Mutating a minibinder against a DUF695 protein

The target is a DUF695 domain-containing protein.

Target sequence: MGFLDALFGKSRPPKARLEKLFALSTAAVPFAELGWTPAGRCGLTLKPATSLDFRSAAEELKELLHLAVKETKTRMEIRDDEYRYRWLLFEDPDWDDLVALVHMAAQTLADNGYDTQLLAAVFPFKGPGGEKLYIIYNYKRGSFYPYLPTGKEGRDHNTELRLFTLLEKELPWEKDVSFWYPIRNCPV

Starting binder: RRRRRRRRRRVRRKLIRYYRQQMRVLREEIEALEEAGADDDESRRRLRTNRAGFHWYSSLLARVERN

Predicted structure:
């Protein structure tokens, strides 16, 4: 069972918690002090609904995002994967643009009644040795968790726990480690 | 051509409305936190992040209105 299936497969999905995402807007500074800098890209993943109302809301979102990314000079891509999950992908060296565009996309869906379709927001960071750290926001739980993959199947859990501890006051972290799902084949 | 221009103007107005709405919500939350006077770590974090969000939407609004 993949990462997205675990997030979406609940029998009664909880309401998305969008407000905590903005903790990221100031967190880049303490991350950088520990040697982790934003990679200049991010992604928002969601499960599209099949209704005509959802299709209309998704079209409205595309129109708003197209204008917003033009104003911020952000590269945007919308990608559906083989499991029918949708990724909104953004590339911009300006960290504030990335956080705000993800928030805007999520808020637009929530305002149209589709917050239950939101799964995760994913923010890659680069480490001093070229490591790739993912900071992931779980919309269903309203919390962040770190994921630092090593090789094909491993993760550096010691570093993940150290970041969780050192940055305790900067982000609303996921305290139940069993919800620190790995991401396979992440597009960002 | 005329339909595309009208649609772009409508979308632009929606975007401006959205930025203004987010600023109002953030302003109200900032004011509530300031009036409560709580000085714990969670309250400080919420205040800091809400202020950052407000300033970011203000910047986006200025960019859109300039164009």
């Amino acid at each position: 069972m993949g990462f997205l299936d675990a997030l979406f497969g609940k029998s009664r999905p909880p309401k998305a918690r969008l407000e905590k995402l903005f903790a990221l807007s100031t967190a880049a500074v303490p991350f950088a002090e520990l040697g982790w800098t934003p990679a200049g890209r991010c992604g928002l993943t969601l499960k599209p609904a099949t209704s005509l109302d959802f299709r209309s809301a998704a079209e409205e979102l595309k129109e708003l995002l197209h204008l917003a990314v033009k104003e911020t000079k952000t590269r945007m891509e919308i990608r559906d994967d083989e499991y029918r999950y949708r990724w909104l992908l953004f590339e911009d060296p300006d960290w504030d643009d990335l956080v705000a565009l993800v928030h805007m996309a999520a808020q637009t869906l929530a305002d149209n009644g589709y917050d239950t379709q939101l799964l995760a927001a994913v923010f890659p960071f680069k480490g001093p040795g070229g490591e790739k750290l993912y900071i992931i926001y779980n919309y269903k739980r309203g919390s962040f968790y770190p994921y630092l993959p090593t090789g094909k199947e491993g993760r550096d859990h010691n570093t993940e726990l150290r970041l969780f501890t050192l940055l305790e006051k900067e982000l609303p972290w996921e305290k139940d480690v069993s919800f620190w799902y790995p991401i396979r084949n992440c597009p960002v | 051509r005329r339909r595309r221009r009208r649609r772009r103007r409508r979308v632009r107005r929606k975007l401006i409305r959205y930025y203004r709405q987010q600023m109002r919500v953030l302003r109200e939350e900032i004011e509530a936190l300031e009036e409560a006077g709580a000085d714990d770590d969670e309250s400080r974090r919420r205040l800091r992040t809400n202020r950052a969000g407000f300033h970011w939407y203000s910047s986006l609004l200025a960019r859109v209105e300039r164009n």

All structures and outcomes here come from computation, not from experiment.

The first mutant is Y18F, in the binder's first helix, where Tyr18 rests against the target's Gln107. In the prediction, Y18F appears highly beneficial to binding, and it becomes the running best. Phe18 keeps that contact and adds target Met104. Without the hydroxyl, the ring probably sits more comfortably beside this nonpolar side chain.

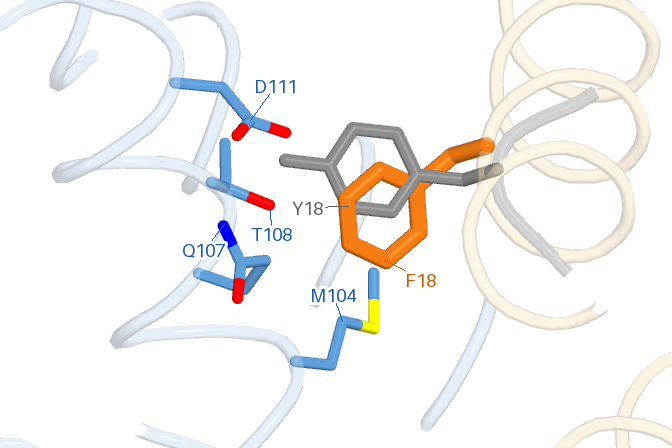
Y18F, with the old side chain in gray, the new one in orange, and target Met104, Gln107, Thr108 and Asp111 in blue. These views use one predicted model apiece and draw its polar contacts as dashes; some don't hold up in repeat predictions, and the text doesn't count them.

N50S shortens a second-helix residue that grazes target Glu19. Honestly, this mutant looks like a wash in the model, so Asn50 stays. Ser50 finds no lasting partner, suggesting that neither side chain contributes much.

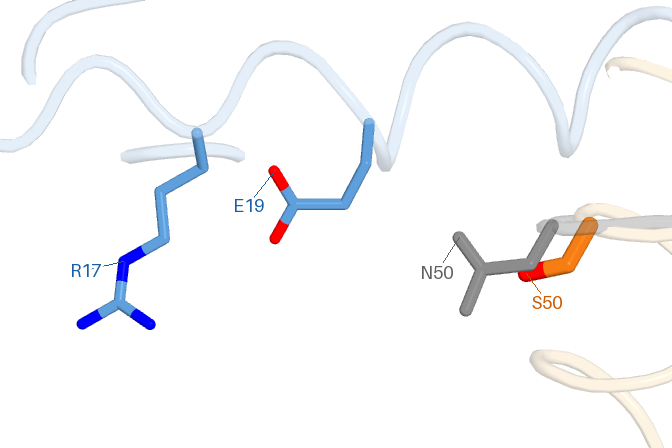
N50S near target Arg17 and Glu19.

Next come V11I, R48L and N50D. Binder Val11 lies against target Glu63, Leu64 and Leu67, Arg48 meets target Thr26 and hydrogen-bonds to the Lys169 backbone, and Asn50 grazes target Glu19. The mutant is predicted to associate less readily than the running best. Ile11 keeps its neighbors and Asp50 has no steady partner, while Leu48 cannot make the backbone bond, one plausible cost.

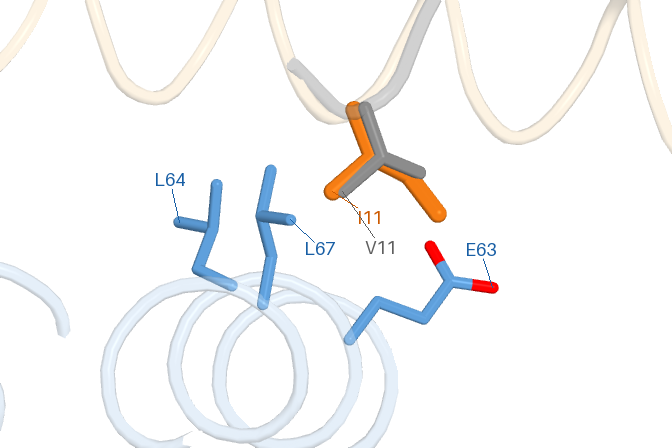
V11I beside target Glu63, Leu64 and Leu67.

L15M and R48Y pair another change at Arg48 with one at Leu15, which nestles among target Leu64, Leu67, Ala68 and Met104. The computed result is a large regression from the running best. No reliable binding arrangement emerges, so there are no new contacts to explain it.

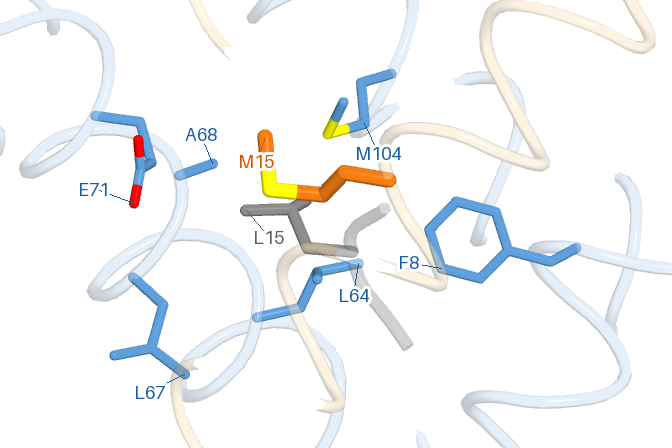
L15M among target Leu64, Leu67, Ala68 and Met104.

A52P and Y57W alter the second helix. Ala52 brushes target Phe22, Ser25 and Thr26, while Tyr57 leans on target Phe22 and His103, hydrogen-bonding to His103 and the Met104 backbone. The pair appears very detrimental to predicted binding, and the binder's placement becomes uncertain. Proline may disrupt the helix, and tryptophan may not reproduce tyrosine's hydrogen bonds.

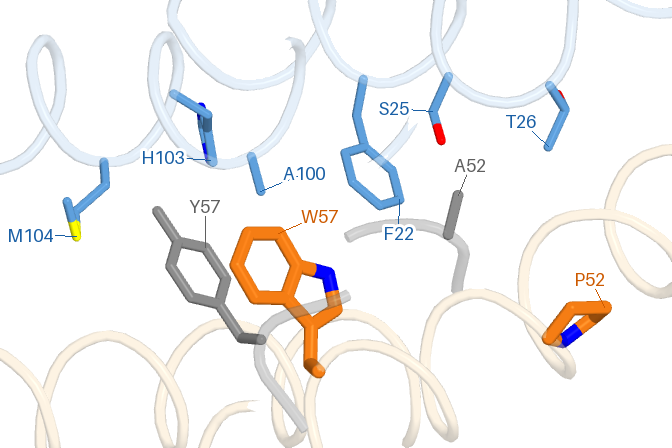
Y57W and A52P with target Phe22, Thr26, His103 and Met104.

K14E, F18Y and D41E change a lysine skimming target Leu64, the ring against target Met104 and Gln107, and an aspartate salt-bridged to target Lys169. Honestly, the modelled mutant looks like a long step backward, with no dependable structure for the complex. Restoring the hydroxyl at position 18 probably hurts, though the other mutations may too.

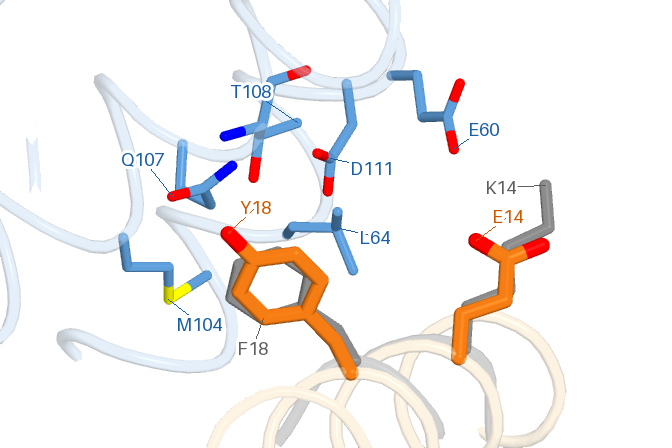
F18Y and K14E with target Glu60, Leu64, Met104 and Gln107.

R48I and R63N remove two binder arginines, one bonded to the target's Lys169 backbone and one salt-bridged to its Asp97. This mutant is expected to bind less readily than the running best. Ile48 only brushes target Thr26, and Asn63 only brushes target Glu71. The lost polar links likely matter, even though binder Arg45 takes over the backbone bond.

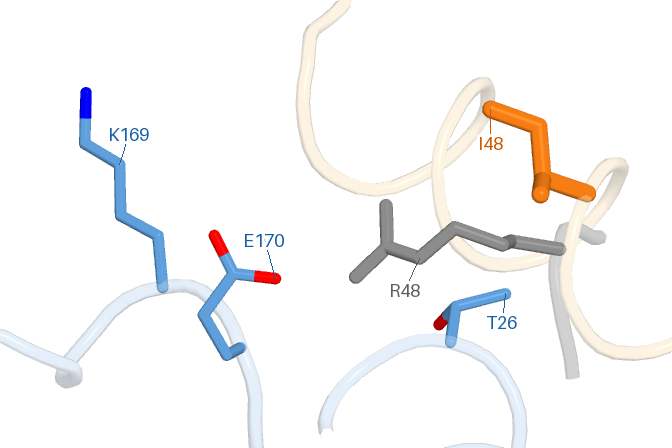
R48I near target Thr26, Lys169 and Glu170.

L15Y, L26M and R48L revisit Leu15 in its nonpolar patch and Arg48 beside target Thr26, and also change binder Leu26, which has no regular partner. The prediction is a steep regression from the running best, without a trustworthy bound structure. Tyrosine may fit the leucine's site poorly, but its effect cannot be separated from the others.

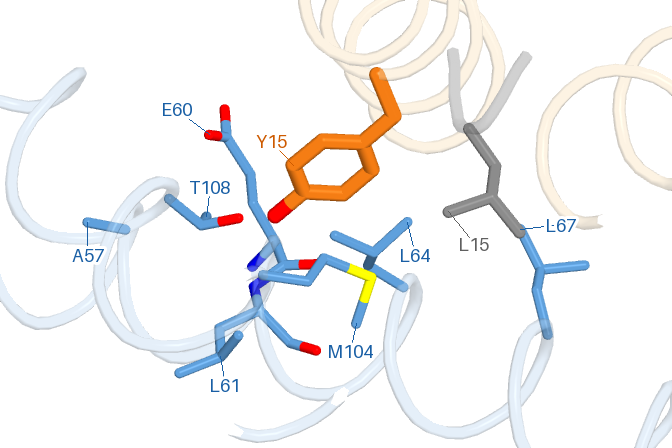
L15Y among target Leu61, Leu64, Leu67 and Met104.

L15K, F18Q and L60F replace the two first-helix residues touching target Met104, plus a leucine lightly touching target Thr72 and Ala100. The trio appears detrimental to modelled binding. The binder shifts: Lys15 bonds to target Thr108 and Asp111, Gln18 also bonds to that aspartate, and Phe60 meets target Ala68. Meanwhile, Trp56 leaves target Asp96 and Tyr57 leaves target Phe22. The new polar links apparently do not repay the lost packing.

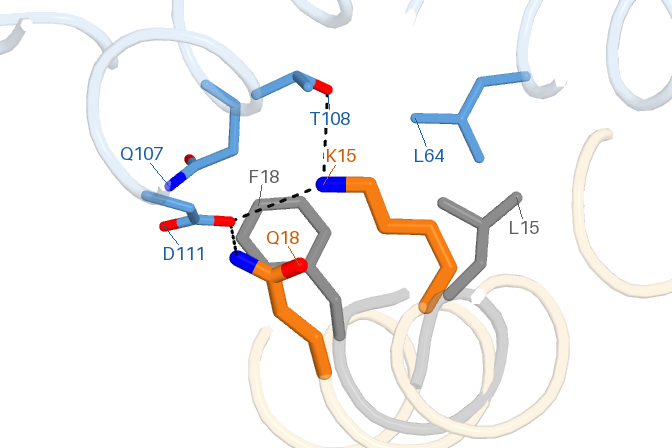
L15K and F18Q with target Leu64, Gln107, Thr108 and Asp111, the old binder overlaid on the new pose.

V11T and L60W change the valine against target Glu63, Leu64 and Leu67 and the leucine near target Thr72 and Ala100. Honestly, this mutant looks like an improvement in the model, and both mutations join Y18F in the running best. Thr11 keeps the same neighbors, while Trp60 reaches target Glu71 and Thr72. Binder Thr49 also gains target Lys20, and Trp56 hydrogen-bonds to target Asp97. The larger ring may fill unused space, though neither mutation is tested alone.

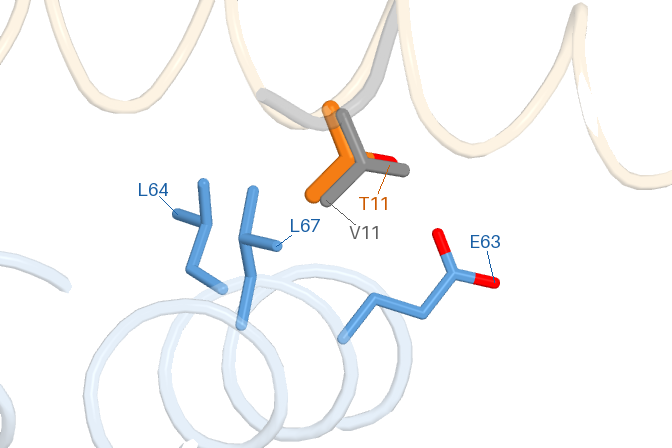
V11T beside target Glu63, Leu64 and Leu67.

R7Q neutralizes an arginine that just reaches target Glu63. The mutant is predicted to associate less readily than the running best. Gln7 gains a hydrogen bond to that glutamate, and binder Glu29 no longer sits near the like-charged target Glu19, so the contacts do not explain the decline.

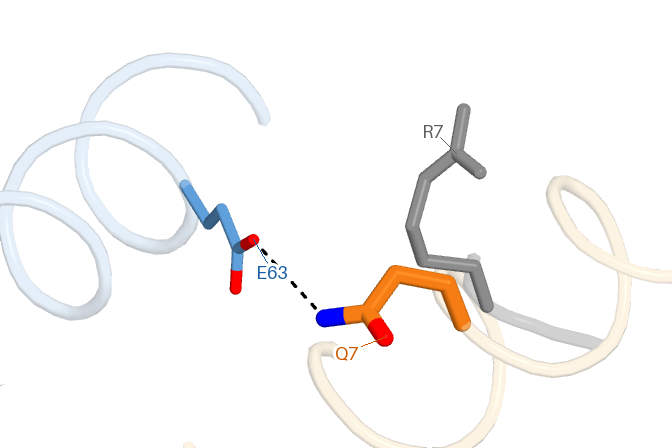
R7Q beside target Glu63.

R12E and R45Q replace one arginine lying on target Leu67 and another spanning target Glu170, Leu171 and Pro172. The computed outcome is a regression from the running best. Glu12 keeps its contact, and Gln45 touches target Pro172 and bonds to the Lys169 backbone, but binder Arg48 loses its salt bridge to target Glu170. Shedding positive charge may suit this acidic surface poorly.

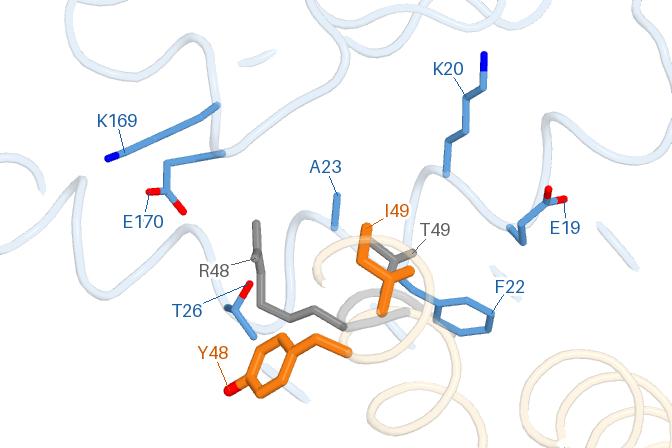
R45Q with target Lys169, Glu170, Leu171 and Pro172.

D41R, R48Y and T49I change the binder's salt-bridge partners for target Lys169 and Glu170, along with a threonine against target Lys20, Phe22 and Ala23. Together they appear strongly detrimental to predicted binding. All three new side chains still touch the target, but both salt bridges vanish and Arg41 puts a positive charge beside target Lys169, a likely penalty.

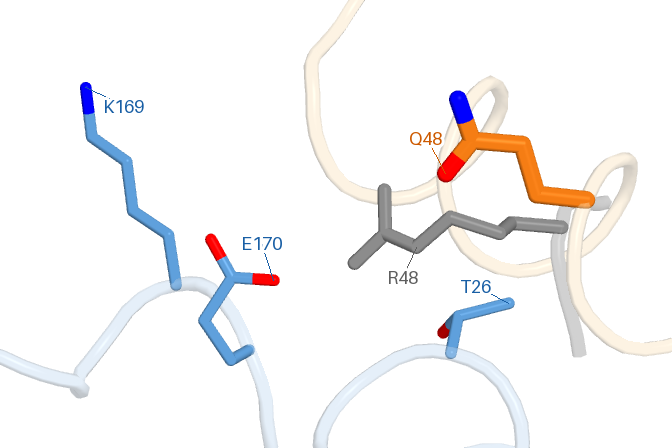
T49I and R48Y with target Phe22, Ala23, Thr26, Lys169 and Glu170.

D41H and R48Q put largely neutral, polar residues at the same two salt-bridging positions. Honestly, the prediction looks like a big step backward. His41 still touches target Lys169 and Gln48 target Thr26, but neither forms a salt bridge, suggesting that contact here is no substitute for matched charges.

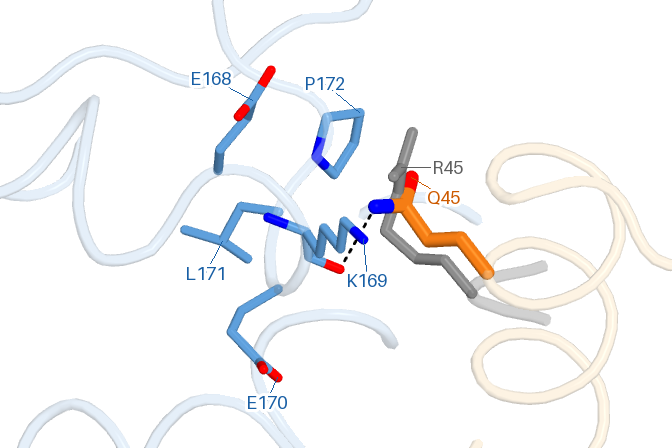
R48Q near target Thr26, Lys169 and Glu170.

K14D, L15N and L26I alter a lysine grazing target Glu60 and Leu64, the leucine in the nonpolar patch, and another leucine now brushing target Glu19. The mutant is expected to bind far less readily than the running best, and it cannot be placed with confidence. A short, polar asparagine probably covers the patch poorly, and Asp14 may repel target Glu60.

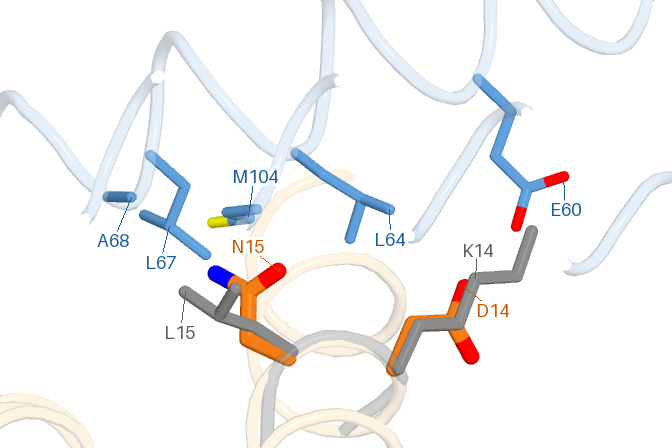
L15N and K14D, overlaid on the earlier design's pose, with target Glu60, Leu64, Leu67 and Met104.

L15M and F18L swap two residues touching target Met104 for other nonpolar ones. In the model this is a severe regression from the running best, with no convincing bound arrangement. Shape may matter here as well as hydrophobicity.

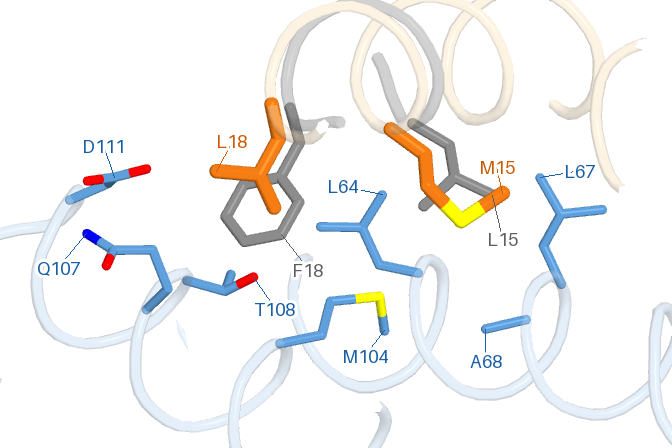
L15M and F18L with target Leu64, Leu67, Met104 and Gln107.

R7P, W56V and N67S change the arginine near target Glu63, a tryptophan against target Asp96, Asp97 and Ala100, and the binder's last residue, now without a steady contact. The combination appears highly beneficial to predicted binding and becomes the running best. Pro7 and Ser67 have no lasting partners, while Val56 keeps target Asp96 and Ala100. Binder Trp60 moves from target Glu71 and Thr72 onto Asp97 and Ala100, and Tyr57 regains its bond to the target's Met104 backbone. The smaller valine may make room for Trp60, though no mutant isolates that effect.

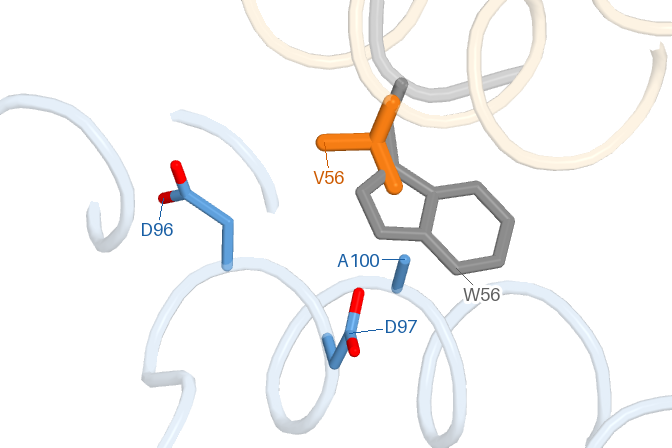
W56V beside target Asp96, Asp97 and Ala100.

The best design overall carries R7P, V11T, Y18F, W56V, L60W and N67S, and is predicted to be far better than the starting binder.

Final sequence: RRRRRRPRRRTRRKLIRFYRQQMRVLREEIEALEEAGADDDESRRRLRTNRAGFHVYSSWLARVERS

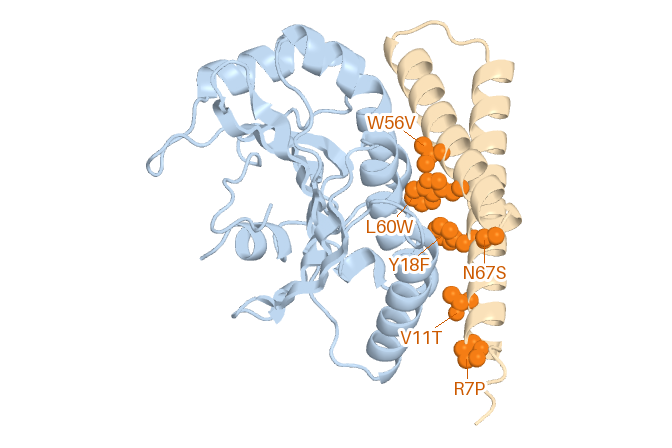
The final complex, with the target in pale blue, the binder in pale orange, and side chains that differ from the start as orange spheres.

The predictions favor a first helix that covers the target's nonpolar patch around Leu64, Leu67 and Met104, with binder Leu15 at its center and Thr11 and Phe18 on either side. Phenylalanine over tyrosine at position 18 is the only gain traced to a single mutation. On the second helix, they favor Tyr57 against target Phe22 and His103, and a compact Val56 beside a large Trp60 near target Asp97 and Ala100. They also favor matched charges, with binder Asp41 facing target Lys169 and Arg48 facing target Glu170, and Arg45 lying along the same stretch.

The predictions argue against replacing binder Leu15, even with methionine, putting polar groups at position 18, giving up Asp41 or Arg48, and placing proline within the second helix. Most of these warnings come from combined mutations, so each residue's share remains uncertain.